Q: The target is an endonuclease/exonuclease/phosphatase domain-containing protein from Cyanobacteriota.

Target sequence: MGIKIITFNIRYDKPDPGNYRWEVRKNAVASLIYEYAPDIIGTQEVKVNQLLDLQKLLPNYYSLGGDRRGTGDDEHCAIFYKKDRLNCLDHGDFWLSETPNVPASITSSWGNHLPRIASWARFNIVEDNRQIVIINTHLDYDSKKAR

Starting minibinder: MELIAEPGEDPEIDLRKVTSMLVAKEGKEVLVVLTLKNGKKIVYDFEEVSSVEDAMELVKAFLKNSRPILKLIN

Predicted starting complex, target first:
Amino acid sequence: MGIKIITFNIRYDKPDPGNYRWEVRKNAVASLIYEYAPDIIGTQEVKVNQLLDLQKLLPNYYSLGGDRRGTGDDEHCAIFYKKDRLNCLDHGDFWLSETPNVPASITSSWGNHLPRIASWARFNIVEDNRQIVIINTHLDYDSKKAR
Amino acid sequence: MELIAEPGEDPEIDLRKVTSMLVAKEGKEVLVVLTLKNGKKIVYDFEEVSSVEDAMELVKAFLKNSRPILKLIN
């Protein structure tokens, strides 16, 4: 009777060859999630169109979390959770910086040069009333950082 | 929640190889799951973590250092 939690980088929607394009692979992503049947999913690299698609494809899940710039059009670290297994008691976003409540903030001495959002939620587990807190974030220290 | 074999107390983690971090807290136990670029996952298990604020300090430690300290935090 445990809670199954997975982390899943869905890879943002970009021009990709063949079966790697989001429009081709979104149904396979949803099918894999249904097969695995997780209670909570920490996702990364979720653009708004992908978020909307997943919401439609996963009707048994709620989702939460804003995008990393606070504008509605960038990548999300969305948390999905099963509607019938978990009640969300509280949730929010913070930025990985010295000023975590300032959207899109960064602290360059921490080594990150792009905003990094962390989305979190506190859940009550319906079955036994225990609580679980999830924090989900995406770390990308790749060459995209310009100093 | 399944624990994978823990590294010792000494392994350095290059944050450039980490793609995601998920933190799950239940009671005083915190699991930190790092996913590497090659898909491999590393799991750290912390006990005696009393609050969400303490768990957030663990997150900050991973972000500030390429070699996070994963021992018990007061």
């Amino acid at each position: 009777m445990g809670i199954k939690i997975i982390t899943f980088n869905i890879r943002y929607d970009k021009p990709d060859p063949g079966n790697y394009r989001w429009e081709v692979r979104k149904n396979a992503v949803a099918s894999l999630i249904y097969e695995y049947a997780p209670d909570i999913i920490g996702t990364q690299e979720v653009k708004v169109n992908q978020l909307l698609d997943l919401q439609k494809l996963l009707p048994n899940y709620y989702s939460l979390g804003g995008d990393r710039r606070g504008t509605g059009d960038d990548e999300h670290c969305a948390i999905f959770y099963k509607k019938d297994r978990l009640n969300c008691l509280d949730h929010g976003d913070f930025w990985l910086s010295e000023t975590p409540n300032v959207p899109a903030s960064i602290t360059s001495s921490w080594g990150n040069h792009l905003p990094r959002i962390a989305s979190w939620a506190r859940f009550n587990i319906v079955e036994d009333n225990r609580q679980i807190v999830i924090i989900n974030t995406h770390l990308d220290y790749d060459s995209k950082k310009a100093r | 929640m399944e624990l994978i074999a823990e590294p010792g107390e000494d392994p350095e983690i290059d944050l450039r190889k980490v793609t995601s971090m998920l933190v799950a807290k239940e009671g005083k136990e915190v699991l930190v799951v790092l996913t590497l670029k090659n898909g491999k996952k590393i799991v750290y298990d912390f006990e005696e973590v009393s609050s969400v604020e303490d768990a957030m300090e663990l997150v900050k430690a991973f972000l500030k250092n390429s070699r996070p300290i994963l021992k018990l935090i007061n």

A: Every structure and binding outcome discussed here comes from computation, not from experiment.

Q: What do the binder substitutions M1V, S20A, V59I and K64E do in the first round?

A: They are expected to reduce affinity, so the starting design remains the reference, the best so far. In the binder's first strand, A20 keeps serine's contact with target Q44, while V1 and I59 only graze the target. In helix 3, K64 lies against target W110 and E64 does not. Lysine may suit that aromatic face better than glutamate, though its effect is not isolated.

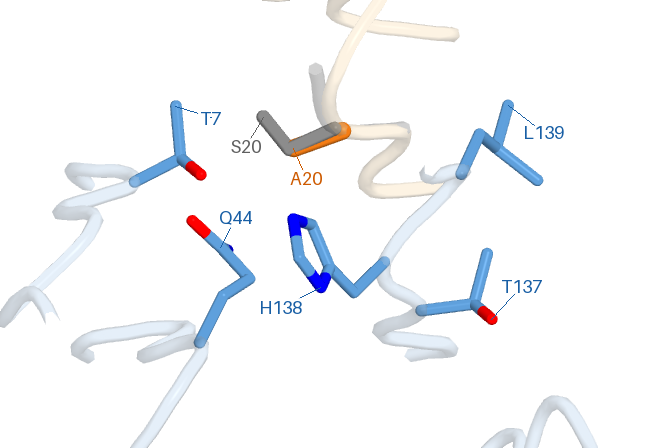
S20A near target Q44 and H138, with the old side chain gray, the new one orange and target residues blue. Dashes in these pictures mark polar contacts in a single prediction; the text counts only contacts that most of the models share.

Q: What about M21L with K64I?

A: This pair is also expected to reduce affinity and is dropped. L21 retains the backbone hydrogen bond to target T137, but its side chain now rests on T137 instead of L139. I64 still meets target W110. The longer, unbranched methionine may reach L139 more easily.

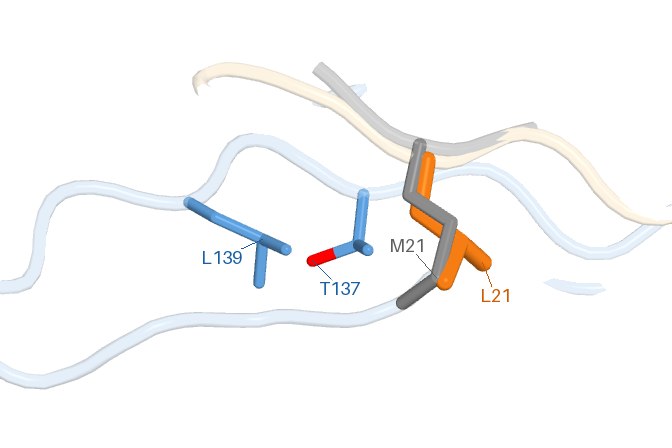
M21L beside target T137 and L139.

Q: How do I4L, M56P and L58Q fare?

A: They are expected to enhance affinity greatly, and this becomes the reference. The binder shifts, and loop residue L4 meets target Y36, where I4 had no stable partner. Binder E2 gains backbone hydrogen bonds to target I3 and I5, and binder M1 reaches target I132. P56 gives up methionine's contact with target F94, and Q58 brushes target L139 and R147. Anchoring the N-terminus plausibly outweighs the losses, but no single substitution can take the credit.

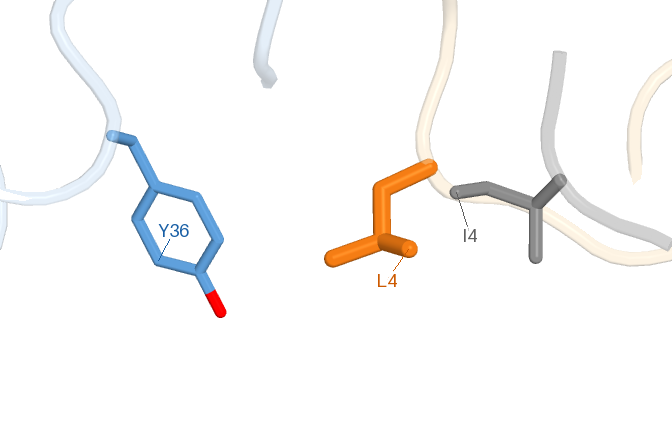
I4L beside target Y36, with the old binder laid onto the new pose.

Q: And K17I, M21S, I69V and L72V?

A: A large reduction in affinity is expected, and the reference stays. The variant cannot be placed reliably on the target. In the reference, binder M21 contacts target L139, I69 contacts target F94, W120 and I135, and L72 also meets W120. Shortening all three probably removes important hydrophobic packing.

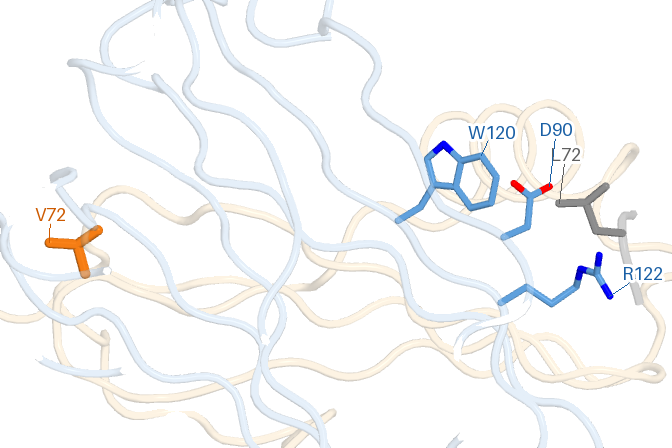
L72V near target D90, W120 and R122, with the variant laid onto the earlier design's pose.

Q: What happens with R16Y, A24Y, N65W and S66W?

A: They are expected to reduce affinity and are not kept. Y16 trades target K144 for Y141. Light contacts become fuller ones: Y24 with target I5, I132 and I134, W65 with target S97, E98 and W110, and W66 with target F94 and I135. However, binder M1, K37 and I69 lose target I132, Y141 and I135, respectively. The bulky rings may displace useful packing.

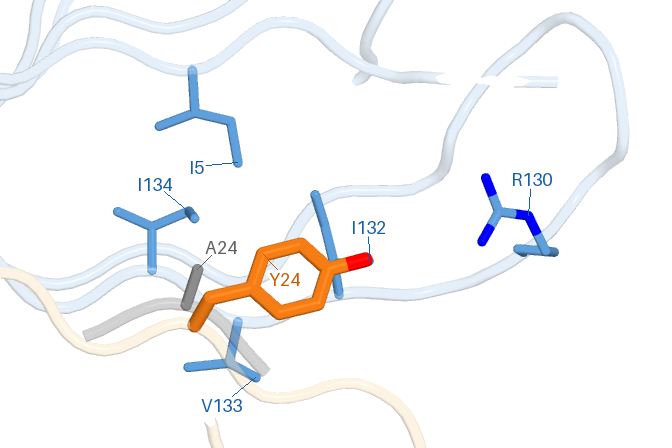
A24Y among target I5, I132 and I134.

Q: What comes of L22Y, G27S and L72E?

A: Expected affinity is sharply reduced, so the reference holds. With no trustworthy placement for the variant, only the old contacts offer clues. Binder L22 sits among target I5, T7 and I134, where tyrosine may be too large. L72E would put a charge where leucine covers target W120.

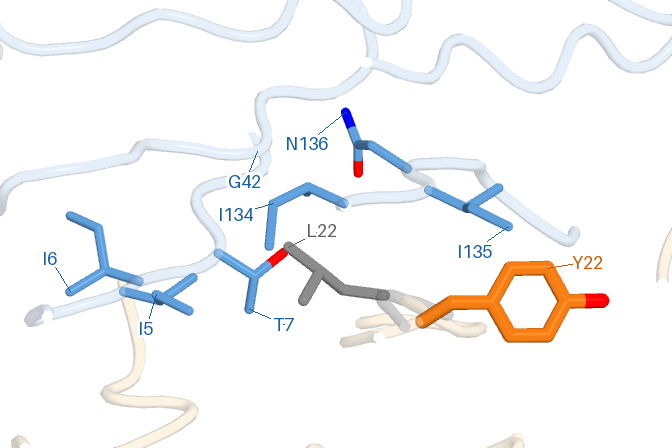
L22Y near target I5, T7 and I134.

Q: How about R16G, K17R, D54N and N65Q?

A: This round is expected to enhance affinity, and all four enter the reference. Binder N65 only skims target F94, whereas the longer Q65 reaches target L96 and W110 and hydrogen-bonds to the backbone of S97. In helix 1, G16 exchanges arginine's contact with target K144 for a backbone hydrogen bond to target S143. R17 and N54 have no stable partners, so positions 16 and 65 seem the likelier contributors.

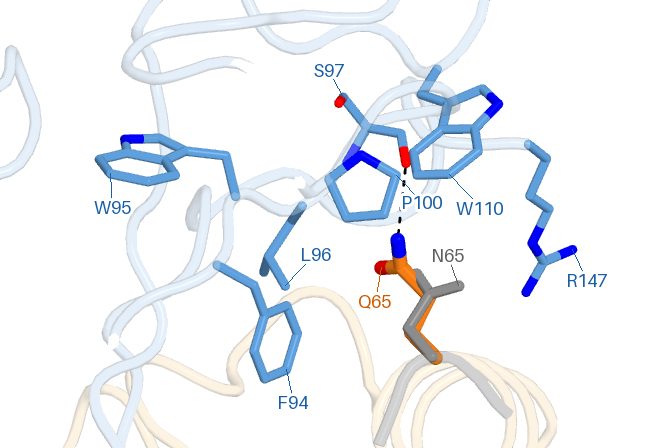
N65Q near target F94, L96, S97 and W110.

Q: What do P7R, K37S and Q58E change?

A: Predicted affinity is essentially unchanged, and they are not carried forward. Binder loop positions 7 and 37 make no lasting contact before or after. E58 loses only glutamine's faint contact with target L139 and S143. Binder T19 also leaves target Y141, apparently at little net cost.

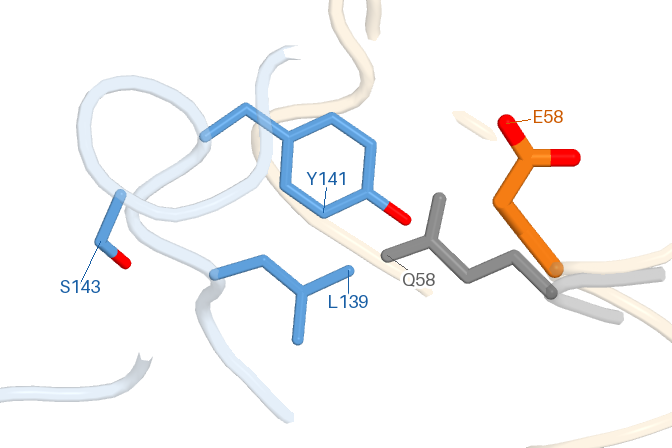
Q58E near target L139, Y141 and S143.

Q: And L4F, L22K, K25W and F62V?

A: They are expected to reduce affinity greatly and are discarded. The binder sits differently: position 4 loses target I6 and Y36, position 22 loses target I5 and I134, and position 25 loses its backbone bond to target V133. Binder F62 had filled a site formed by target F94, L96, A118, I135 and T137, while V62 instead pairs with the backbone of I135 and T137. Shrinking that anchor and putting a charge at 22 may undo the earlier arrangement.

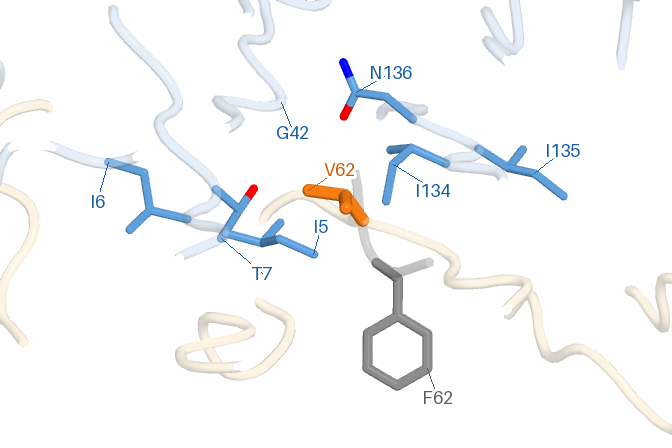
F62V near target T7, I134, I135 and N136, with the old binder laid onto the new pose.

Q: What follows from E26W, Q58I and S66E?

A: Again, affinity is expected to be much reduced, leaving the reference in place. W26 cannot keep glutamate's salt bridge to target R130, and E66 loses serine's light touch on target F94 and I135. Position 58 moves from the vicinity of target L139 and S143 onto I135. The binder shifts, and its N-terminus loses contacts with target I5 and I132.

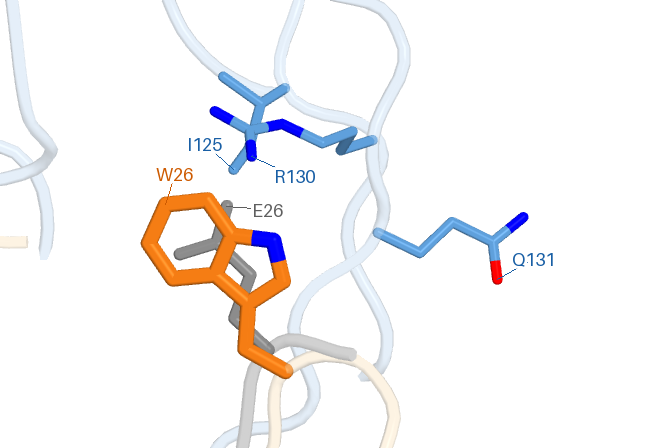
E26W near target I125, R130 and Q131.

Q: What about E2D with I73E?

A: The pair is expected to reduce affinity and is set aside. D2 preserves the backbone bonds to target I3 and I5 and the contact with K4. E73 loses isoleucine's packing against target R122, Q131, I132 and V133, and binder L72 leaves target W120. That points to position 73, where a hydrophobic side chain seems preferable despite the nearby arginine.

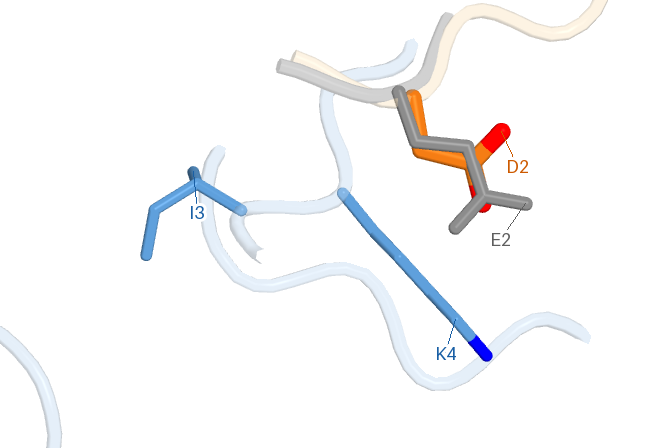
E2D beside target I3 and K4.

Q: How do T19V and Q58I compare with the reference?

A: They are expected to reduce affinity substantially, so neither stays. V19 keeps the backbone bond to target L139 but loses target Y141. I58 again settles on target I135, the binder shifts, and N-terminal contacts are lost. Since both rounds with Q58I show this pattern, isoleucine may draw helix 3 into a competing, poorer position.

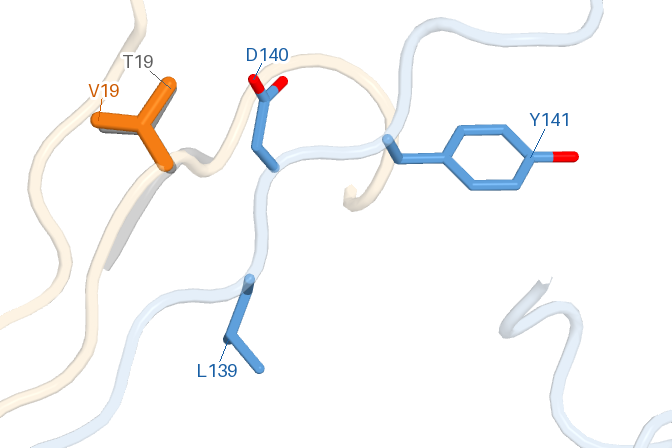
T19V beside target L139, D140 and Y141.

Q: What do T19S, T35H and K41Y do?

A: Reduced affinity is expected, and the reference stands. S19 keeps the backbone bond to target L139 but, like valine, loses target Y141. In the binder's neighboring strands, H35 grazes target N9 instead of T7, and Y41 replaces lysine's packing against T7 with a hydrogen bond to its backbone. That bond may not repay the lost packing.

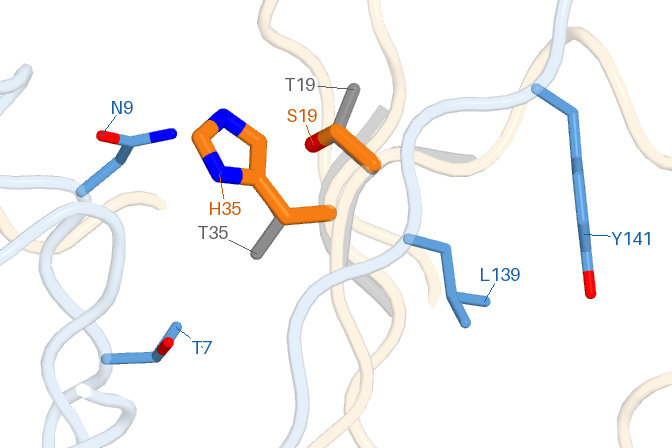
T19S and T35H near target T7, N9, L139 and Y141.

Q: And L4P, G16K, R17K and V33T?

A: Affinity is expected to stay about level, so the reference is retained. P4 loses target I6 and Y36, while K16 swaps the bond to target S143 for contact with Y141. K17 brushes that tyrosine, and position 33 still skims target T7. Gains may offset losses, or L4 may matter less than its contacts suggest.

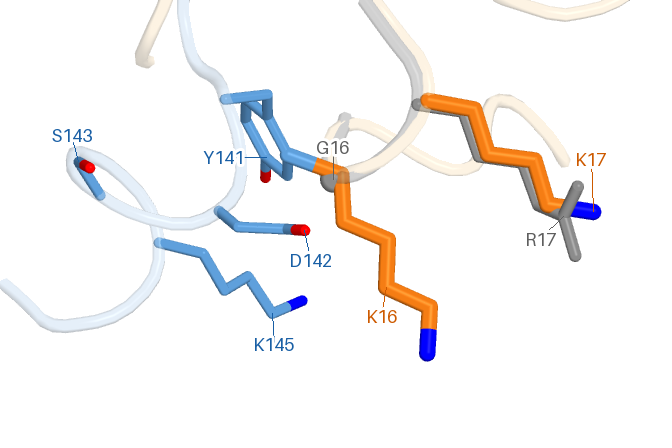
G16K and R17K near target Y141, D142, S143 and K145.

Q: What happens with I13R and E53K?

A: They are expected to enhance affinity greatly, giving a new reference. Neither position, 13 in helix 1 or 53 in a loop, holds a target contact before or after, so direct contacts do not explain the result. Elsewhere, binder E26, E57 and Q58 gain target I132, W110 and L96, respectively, while binder Q65 loses target L96, S97 and W110.

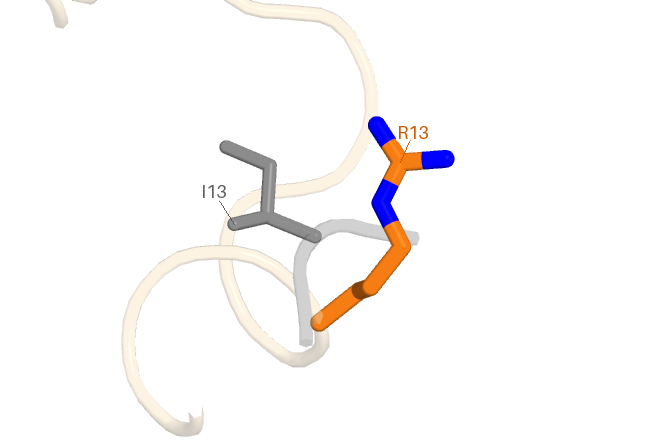
I13R, with no target residue close enough to be drawn.

Q: How do M21F, E57R and K60R fare?

A: A large reduction in affinity is expected, and none is kept. F21 retains its backbone bond to target T137 and its contact with L139, but binder L22, V23 and E26 lose packing against target I134, I135 and I132, respectively. The rigid ring may disturb the strand. Binder E57 had rested against target W110 and R147, whereas R57 only grazes target K144 and R147, possibly because like charges repel. Position 60 has no stable partner either way.

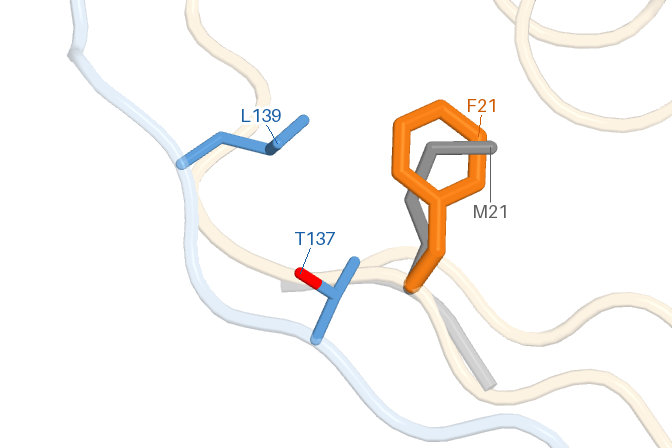
M21F beside target T137 and L139.

Q: Which design is best overall?

A: The reference that gains I13R and E53K, which also carries I4L, R16G, K17R, D54N, M56P, L58Q and N65Q. Together, these are expected to enhance affinity greatly over the start, and the modelled interface is confident.

Final sequence: MELLAEPGEDPERDLGRVTSMLVAKEGKEVLVVLTLKNGKKIVYDFEEVSSVKNAPEQVKAFLKQSRPILKLIN

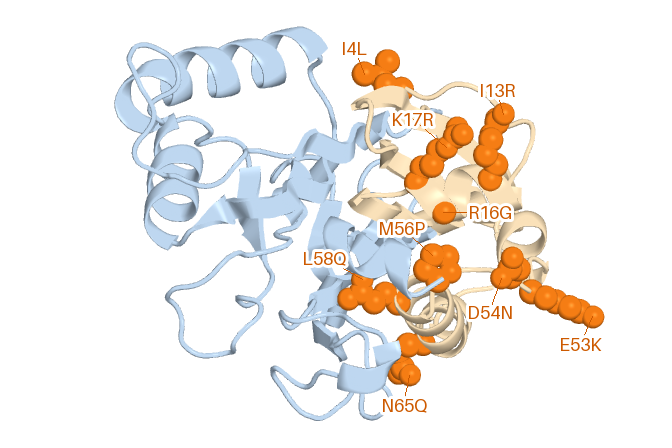
The whole final complex, with the target pale blue, the binder pale orange and side chains that differ from the start as orange spheres.

Q: What does this target want from a binder?

A: The predictions favor backbone pairing, with binder T19, M21, V23 and K25 bonded to target L139, T137, I135 and V133, and binder E2 bonded to target I3 and I5. Along the first strand, they favor threonine at 19, flexible methionine at 21, leucine at 22 and glutamate at 26, near target R130.

They also favor hydrophobic cover for the target surface around F94, L96, W120, V133 and I135, supplied by the binder's aromatic F62 and aliphatic I69, L72 and I73. Polar binder residues E57, Q58 and Q65 suit the edge of that patch.

The predictions argue against shrinking or charging the hydrophobic anchors, crowding the first strand with aromatic rings, and placing isoleucine at 58. Because substitutions always come in groups, each preference at a single position remains an inference.